Student: The target is the mitochondrial small ribosomal subunit protein uS8m from Pezizomycotina: MSLVHLANTCSHLQNASRARLGLTSIPDTKFHLALMLALQNSGFISSVVRGGAEPPPSHKLLTHPTSSDPAHPIEPVTRHNISSRRLWLGLKYWNSEPVLEKMSLVSKPTRRIWMDTSGLTKLVLGKNSGYVKGLTRTGECMYVSTDRGILEARECVERKLGGMLICRVR

The starting binder is a nanobody: EVQLVESGGGVVQPGGSLRLSCVASRISIRYSDMAWYRQTPGNQRDWLATIFHNGETGYADSVKGRFTVSRDNAKNTVYLQMNSLRPEDTALYYCRDLNRDYWGQGTLVTVSS

The predicted pose of the binder on its target:
Amino acid sequence: MSLVHLANTCSHLQNASRARLGLTSIPDTKFHLALMLALQNSGFISSVVRGGAEPPPSHKLLTHPTSSDPAHPIEPVTRHNISSRRLWLGLKYWNSEPVLEKMSLVSKPTRRIWMDTSGLTKLVLGKNSGYVKGLTRTGECMYVSTDRGILEARECVERKLGGMLICRVR
Amino acid sequence: EVQLVESGGGVVQPGGSLRLSCVASRISIRYSDMAWYRQTPGNQRDWLATIFHNGETGYADSVKGRFTVSRDNAKNTVYLQMNSLRPEDTALYYCRDLNRDYWGQGTLVTVSS
């Protein structure tokens, strides 16, 4: 679990959206892929494509990065390509404004925040749970690392799962 | 209008070195992933090197160990240091902003004895 790398990713995605970039990249890790797919499922980004240091051709931006590797438990990474492997992300805009407006960590390397279904239910209803502010903005999502992968808080409540709070996105 | 302007090309003997510069105007490259390509007549542009916004780099096998990409965000500039140049490195060299998909006009590098 690399919350330090995630903090960098959160800042980067927020800044790239503010700069109105159409395409950007982050390091290709198993954790990043799972989170970006969850963001795509929630509608914050348009595409997630695995690649190297060169951006993928336009036609490959329409394919899911998991089309050849969704079920593998261990991601194959070689020594010669580890630093050059990237996830290429398509950013979204509505009425000339970023769809991904803000992205911030909830858990930090030195302080991990865990919640059960009860605590997550409070957050989804807009109520504070512990020191975590509830989801009060329309469209705001919370992402949780669970035994079943990275899921949005509402799905966690529906499936009666708890886990570590990763980040909130609006 | 956004521009990427390459410079530093010229004629050099085999084994020599050149440093290319790419200066951006009207945008900040601070958050951009920047890359260098080259093109010989009648061929498609070949990717050479990328420097990501966070400073990580990647290189094509044909130039690894000889070329080094770097950036200076304060000067809004990306560099390509080319060492141990060979005649096959003769090409038009382009800078690209990968995130905005802008290309420069290119700078010519000729390696001949």

How does it sit?

Tutor: Structures and outcomes here are all computed, not measured. Numbering is sequential along each chain. In CDR1, Tyr31 meets target Asn15 and Asp33 hydrogen-bonds to target Ser25. Framework Trp47 and CDR2's Thr50 and Phe52 gather around target Ala53, while His53 and Glu56, also in CDR2, engage target His12 and Arg86. CDR3 residues 98 to 100 cover target Pro55, Leu21 and Leu23.

Student: Binder Glu56 forms a salt bridge with target Arg86, while CDR3's Asp101 has no lasting contact. Where does Glu56→Asp/Asp101→Asn land relative to the starting design?

Tutor: Above it in predicted binding, so this becomes the incumbent. The shorter Asp56 keeps the bridge, Asn101 stays uninvolved, and Asp33 now touches target Trp88. Neither mutation can be credited alone.

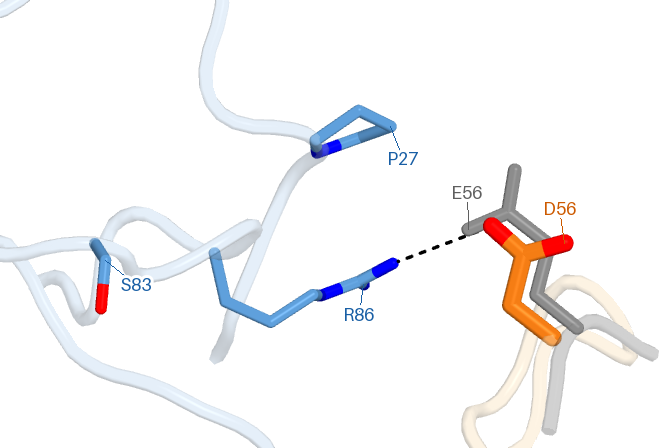
Glu56→Asp near target Pro27, Ser83 and Arg86, with the old side chain gray, the new one orange and target residues blue. Throughout, dashed lines are the polar contacts of just the one model drawn; the text goes by what most predictions agree on, which may be fewer bonds.

Student: CDR2's Asn54 grazes target Pro27 and Arg86, and Leu98 rests against target Pro55 and Trp88. With Asn54→Asp/Leu98→Ser, does the binder hold on any differently?

Tutor: Yes, its predicted hold is far weaker, and it cannot be placed reliably. Either the added charge or the smaller side chain could be responsible.

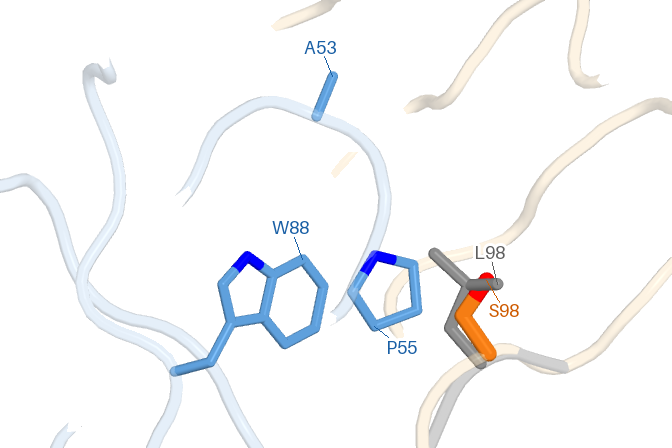
Leu98→Ser, overlaid on the earlier pose, with target Ala53, Pro55 and Trp88.

Student: Tyr31 leans on target Asn15, and Asp33 contacts target Ser25 and Trp88. How would the affinity of Tyr31→Ala/Asp33→Leu compare?

Tutor: Predicted affinity is much lower, with no trustworthy arrangement. Alanine removes the ring and leucine's side chain cannot hydrogen-bond, so both losses are plausible causes.

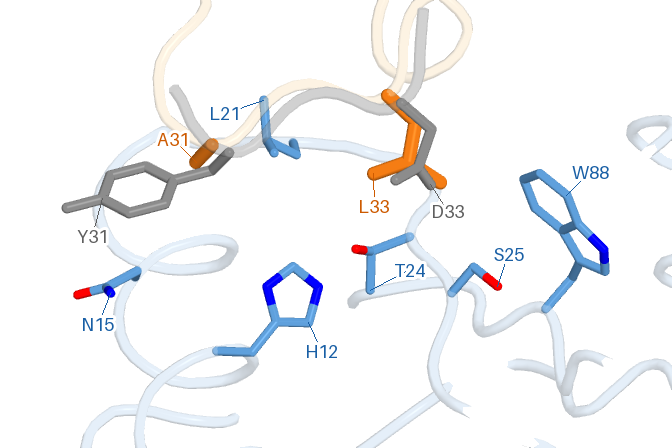
Tyr31→Ala/Asp33→Leu with target His12, Asn15, Ser25 and Trp88.

Student: Thr50 hydrogen-bonds to the backbone of target Ala53, and binder His53 to target His12 and the Ser25 backbone. What would you expect from Thr50→Tyr/His53→Gln?

Tutor: Much weaker predicted binding, with the placement uncertain. Tyrosine may be too large for threonine's spot, and glutamine may not reproduce histidine's bonding geometry.

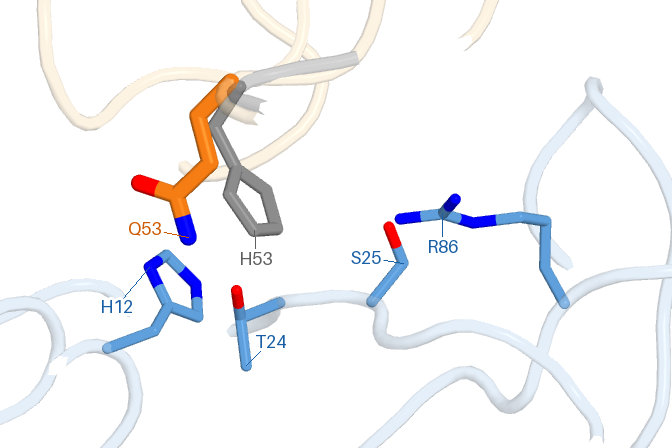
His53→Gln, overlaid on the earlier pose, with target His12, Ser25 and Arg86.

Student: Leu98 touches target Pro55 and Trp88, while Asn99 lies against target Leu21 and bonds to the Leu23 backbone. Does Leu98→Val/Asn99→Asp impair binding?

Tutor: Severely, in the prediction, and no dependable pose emerges. Aspartate lacks asparagine's side-chain donor and brings charge near leucines, which might matter, though valine could contribute.

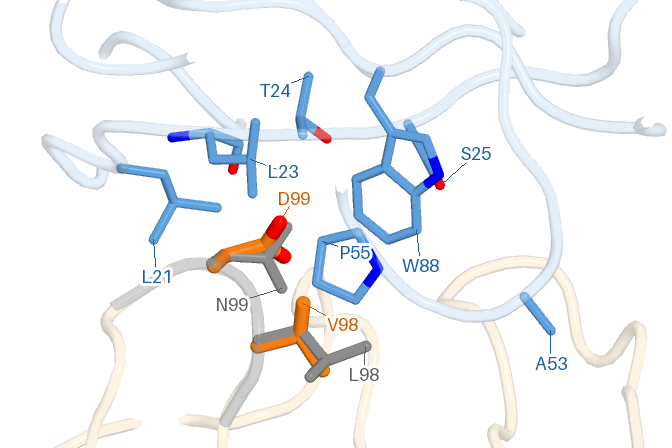
Leu98→Val/Asn99→Asp, overlaid on the earlier pose, with target Leu21, Leu23, Pro55 and Trp88.

Student: Take Tyr31, against target Asn15, and Asn54, at the edge of target Pro27 and Arg86. How does Tyr31→Phe/Asn54→Leu alter the interaction?

Tutor: The modelled interaction is greatly diminished and its geometry unresolved. Both mutations remove polar groups, but the modest original contacts don't explain so large a drop.

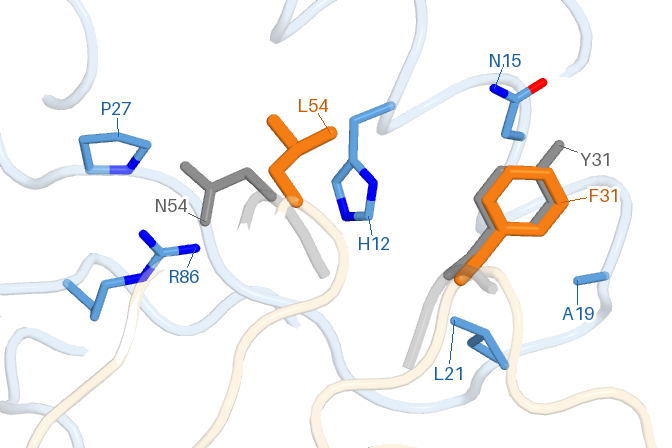
Tyr31→Phe/Asn54→Leu with target Asn15, Pro27 and Arg86.

Student: Phe52 nestles among target Ala53, Arg86 and Trp88, and Asn99 sits by target Leu21 and Leu23. Where does Phe52→Met/Asn99→His land?

Tutor: Below the incumbent in predicted binding. The nanobody docks differently, with Met52 on target Thr138 and His99 contacting target Ser42, Gly139 to Cys141, and Arg154. The pair may undermine the original fit, and these contacts apparently don't compensate.

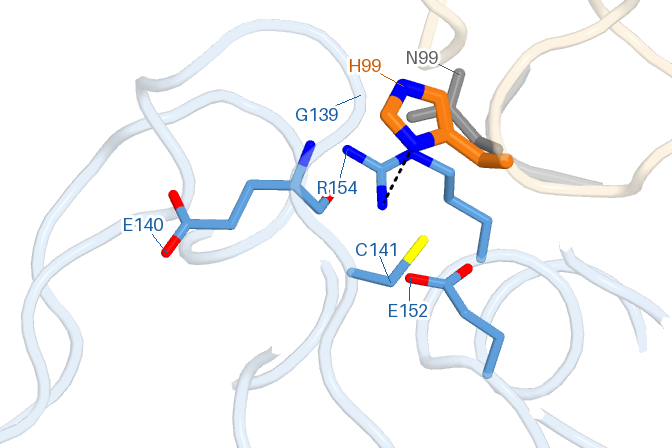
Asn99→His by target Gly139, Glu140, Cys141 and Arg154, with the old binder overlaid on the new pose.

Student: Tyr31 meets target Asn15, and CDR2's Gly58 just brushes target Ala53. Does Tyr31→Lys/Gly58→Val change the binder's hold?

Tutor: It is predicted to lose much of its hold, with no clear docking position. Lysine gives up the ring, and valine may crowd a spot where glycine needs little room.

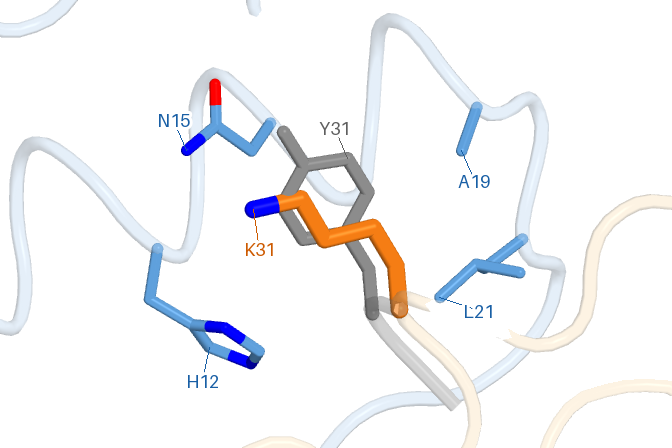
Tyr31→Lys with target His12, Asn15, Ala19 and Leu21.

Student: Back to Leu98, on target Pro55 and Trp88, and Asn99, on target Leu21 and Leu23. How would the affinity of Leu98→Ser/Asn99→Ser compare?

Tutor: Predicted affinity is much higher, making this the incumbent. Ser98 keeps Pro55. Ser99 keeps Leu21 and its Leu23 bond, and adds backbone-to-backbone bonds with target Gly22 and Leu23. Arg100 and Asp33 gain bonds to the backbone of target Ala19 and Ser25 respectively, though Asp56 loses its salt bridge.

Smaller side chains probably let CDR3 settle against the target's backbone. Since Ser98 also appeared in a poor mutant, either Asp54 caused that drop or Ser98 needs Ser99 beside it.

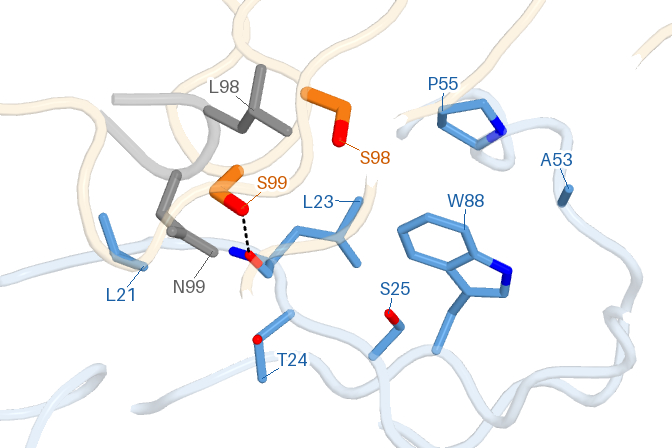
Leu98→Ser/Asn99→Ser with target Leu21, Leu23, Pro55 and Trp88.

Student: Thr50 bonds to target Ala53's backbone, and Gly58 skims the same residue. What should Thr50→Glu/Gly58→Asp do to binding?

Tutor: Weaken it sharply, by prediction, leaving no credible pose. Both add bulk and negative charge near target Glu54, so crowding or repulsion is possible.

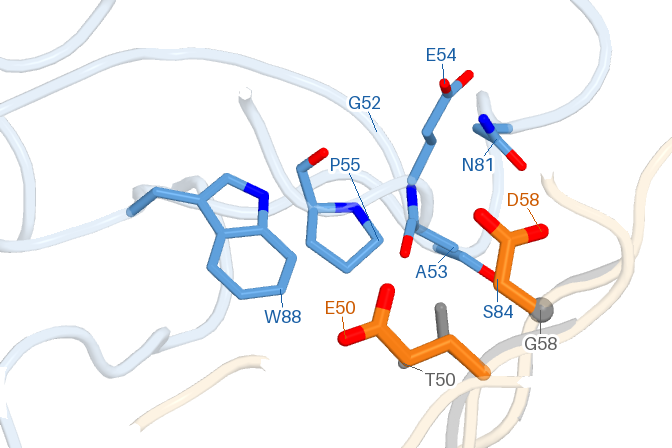
Thr50→Glu/Gly58→Asp, overlaid on the earlier pose, with target Ala53, Glu54 and Pro55.

Student: Phe52 contacts target Ala53, Arg86 and Trp88, while CDR3's Arg96 lightly touches target Pro55 and Pro56. Does Phe52→Trp/Arg96→Ala impair binding?

Tutor: Yes, predicted binding falls steeply. Trp52 bonds to target Ser25 but leaves Trp88, and Ala96 makes no lasting contact. Arg100 gains a salt bridge with target Glu54, among other additions, but Ser99 loses target Leu21 and Gly22, and His53 its Ser25 bond. The larger ring or the missing arginine may unsettle the loops.

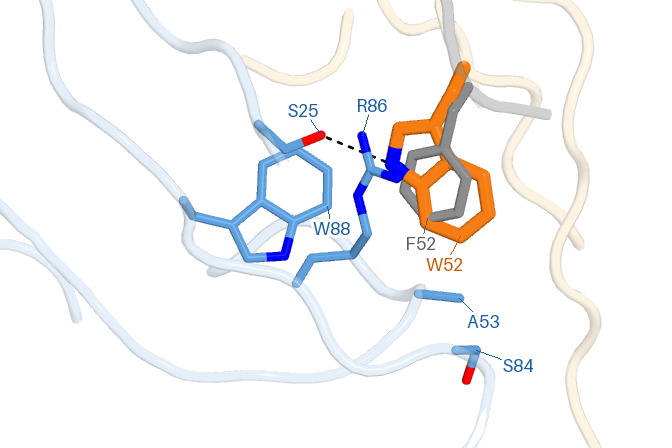
Phe52→Trp with target Ser25, Ala53, Arg86 and Trp88.

Student: Asp33 bonds to target Ser25's side chain and backbone, and Ser98 touches target Pro55. How does Asp33→Met/Ser98→Ile alter the interaction?

Tutor: The computed interaction is much diminished, and the pose shifts. Ile98 retains Pro55, and Met33 lies against target Leu23, Thr24 and Trp88, but neither position 33 nor His53 still bonds to Ser25. Nonpolar contact seems a poor substitute here, although isoleucine may share the blame.

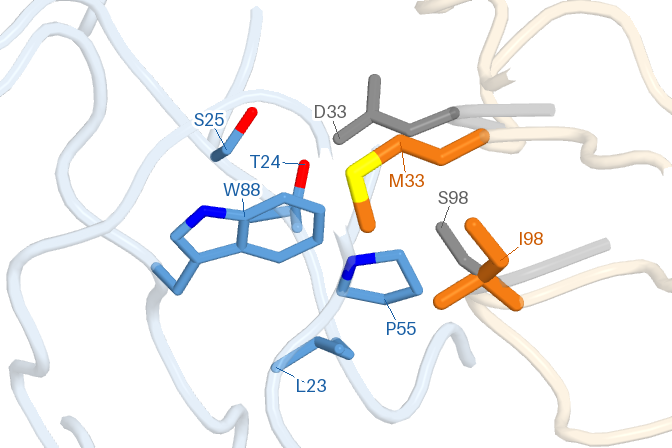
Asp33→Met/Ser98→Ile with target Leu23, Ser25, Pro55 and Trp88.

Student: Gly58 lies just beside target Ala53, and Ser99 pairs with the backbone of target Gly22 and Leu23. Where does Gly58→Lys/Ser99→Asn land?

Tutor: Far below the incumbent in predicted binding, without a settled pose. Asn99 suited the starting pose, which casts suspicion on the bulky lysine, but asparagine may also work poorly beside Ser98.

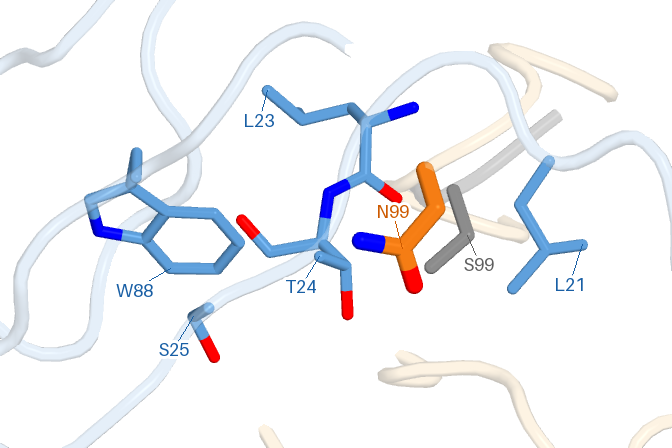
Ser99→Asn, overlaid on the earlier pose, with target Leu21, Leu23 and Ser25.

Student: Tyr31 touches target Asn15, and Phe52 target Ala53, Arg86 and Trp88. Does Tyr31→Arg/Phe52→Tyr change the hold?

Tutor: Yes, the predicted hold weakens. Both new residues keep the same partners, so the contacts don't explain why.

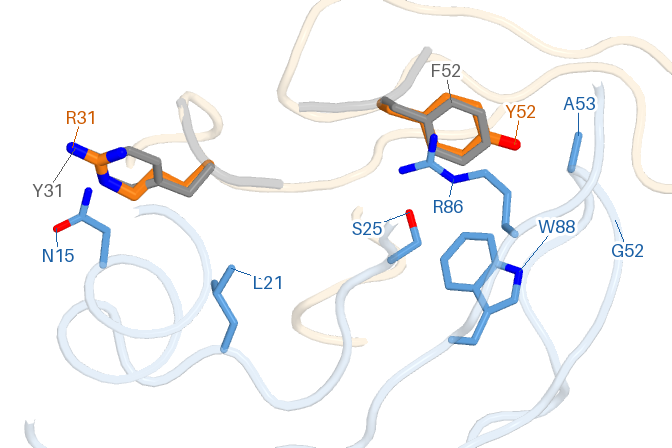
Tyr31→Arg/Phe52→Tyr with target Asn15, Ala53, Arg86 and Trp88.

Student: Phe52 sits against target Ala53, Arg86 and Trp88, and binder His53 bonds to target His12 and Ser25. How would the affinity of Phe52→Gln/His53→Leu compare?

Tutor: Predicted affinity is far lower, and the placement is doubtful. Losing the phenyl ring, histidine's hydrogen bonds or both could account for it.

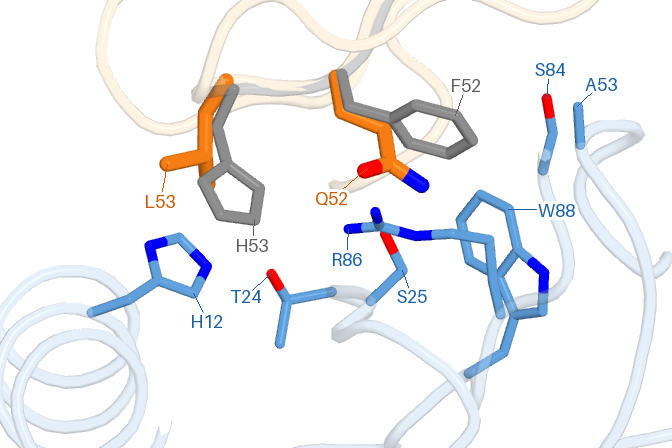
Phe52→Gln/His53→Leu, overlaid on the earlier pose, with target His12, Ser25, Arg86 and Trp88.

Student: Which design is best overall?

Tutor: The one carrying Glu56→Asp/Leu98→Ser/Asn99→Ser/Asp101→Asn, which has a confidently modelled interface and far better predicted binding than the start: EVQLVESGGGVVQPGGSLRLSCVASRISIRYSDMAWYRQTPGNQRDWLATIFHNGDTGYADSVKGRFTVSRDNAKNTVYLQMNSLRPEDTALYYCRDSSRNYWGQGTLVTVSS

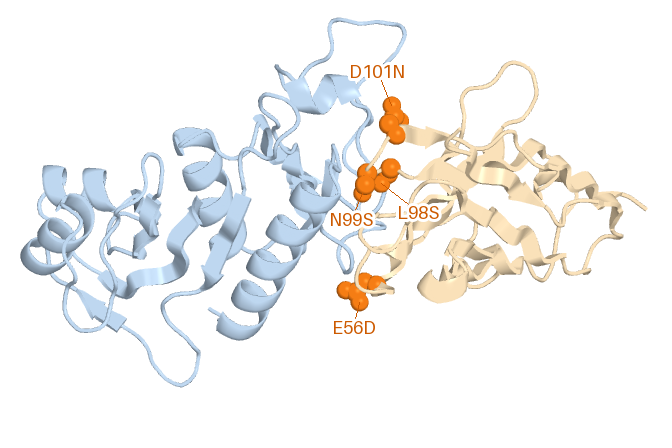
The final complex, with the target pale blue, the binder pale orange and side chains that differ from the start as orange spheres.

Student: So what does this target want from a binder?

Tutor: The predictions favor small polar residues at binder positions 98 and 99, with CDR3 hydrogen-bonding to the backbone of target Ala19, Gly22 and Leu23. They favor Asp33 and His53 as polar partners for target Ser25 and His12, Phe52 against target Arg86 and Trp88, and Tyr31 on target Asn15. Around target Ala53, the favored design keeps Trp47, compact Thr50 and Gly58, while the salt bridge to target Arg86 appears dispensable.

They disfavor mutants with bulk or charge at binder positions 50 and 58, nonpolar side chains at 33, or replacements at 31 and 52 to 54. Because every mutation came paired with another, these single-position preferences remain inferences.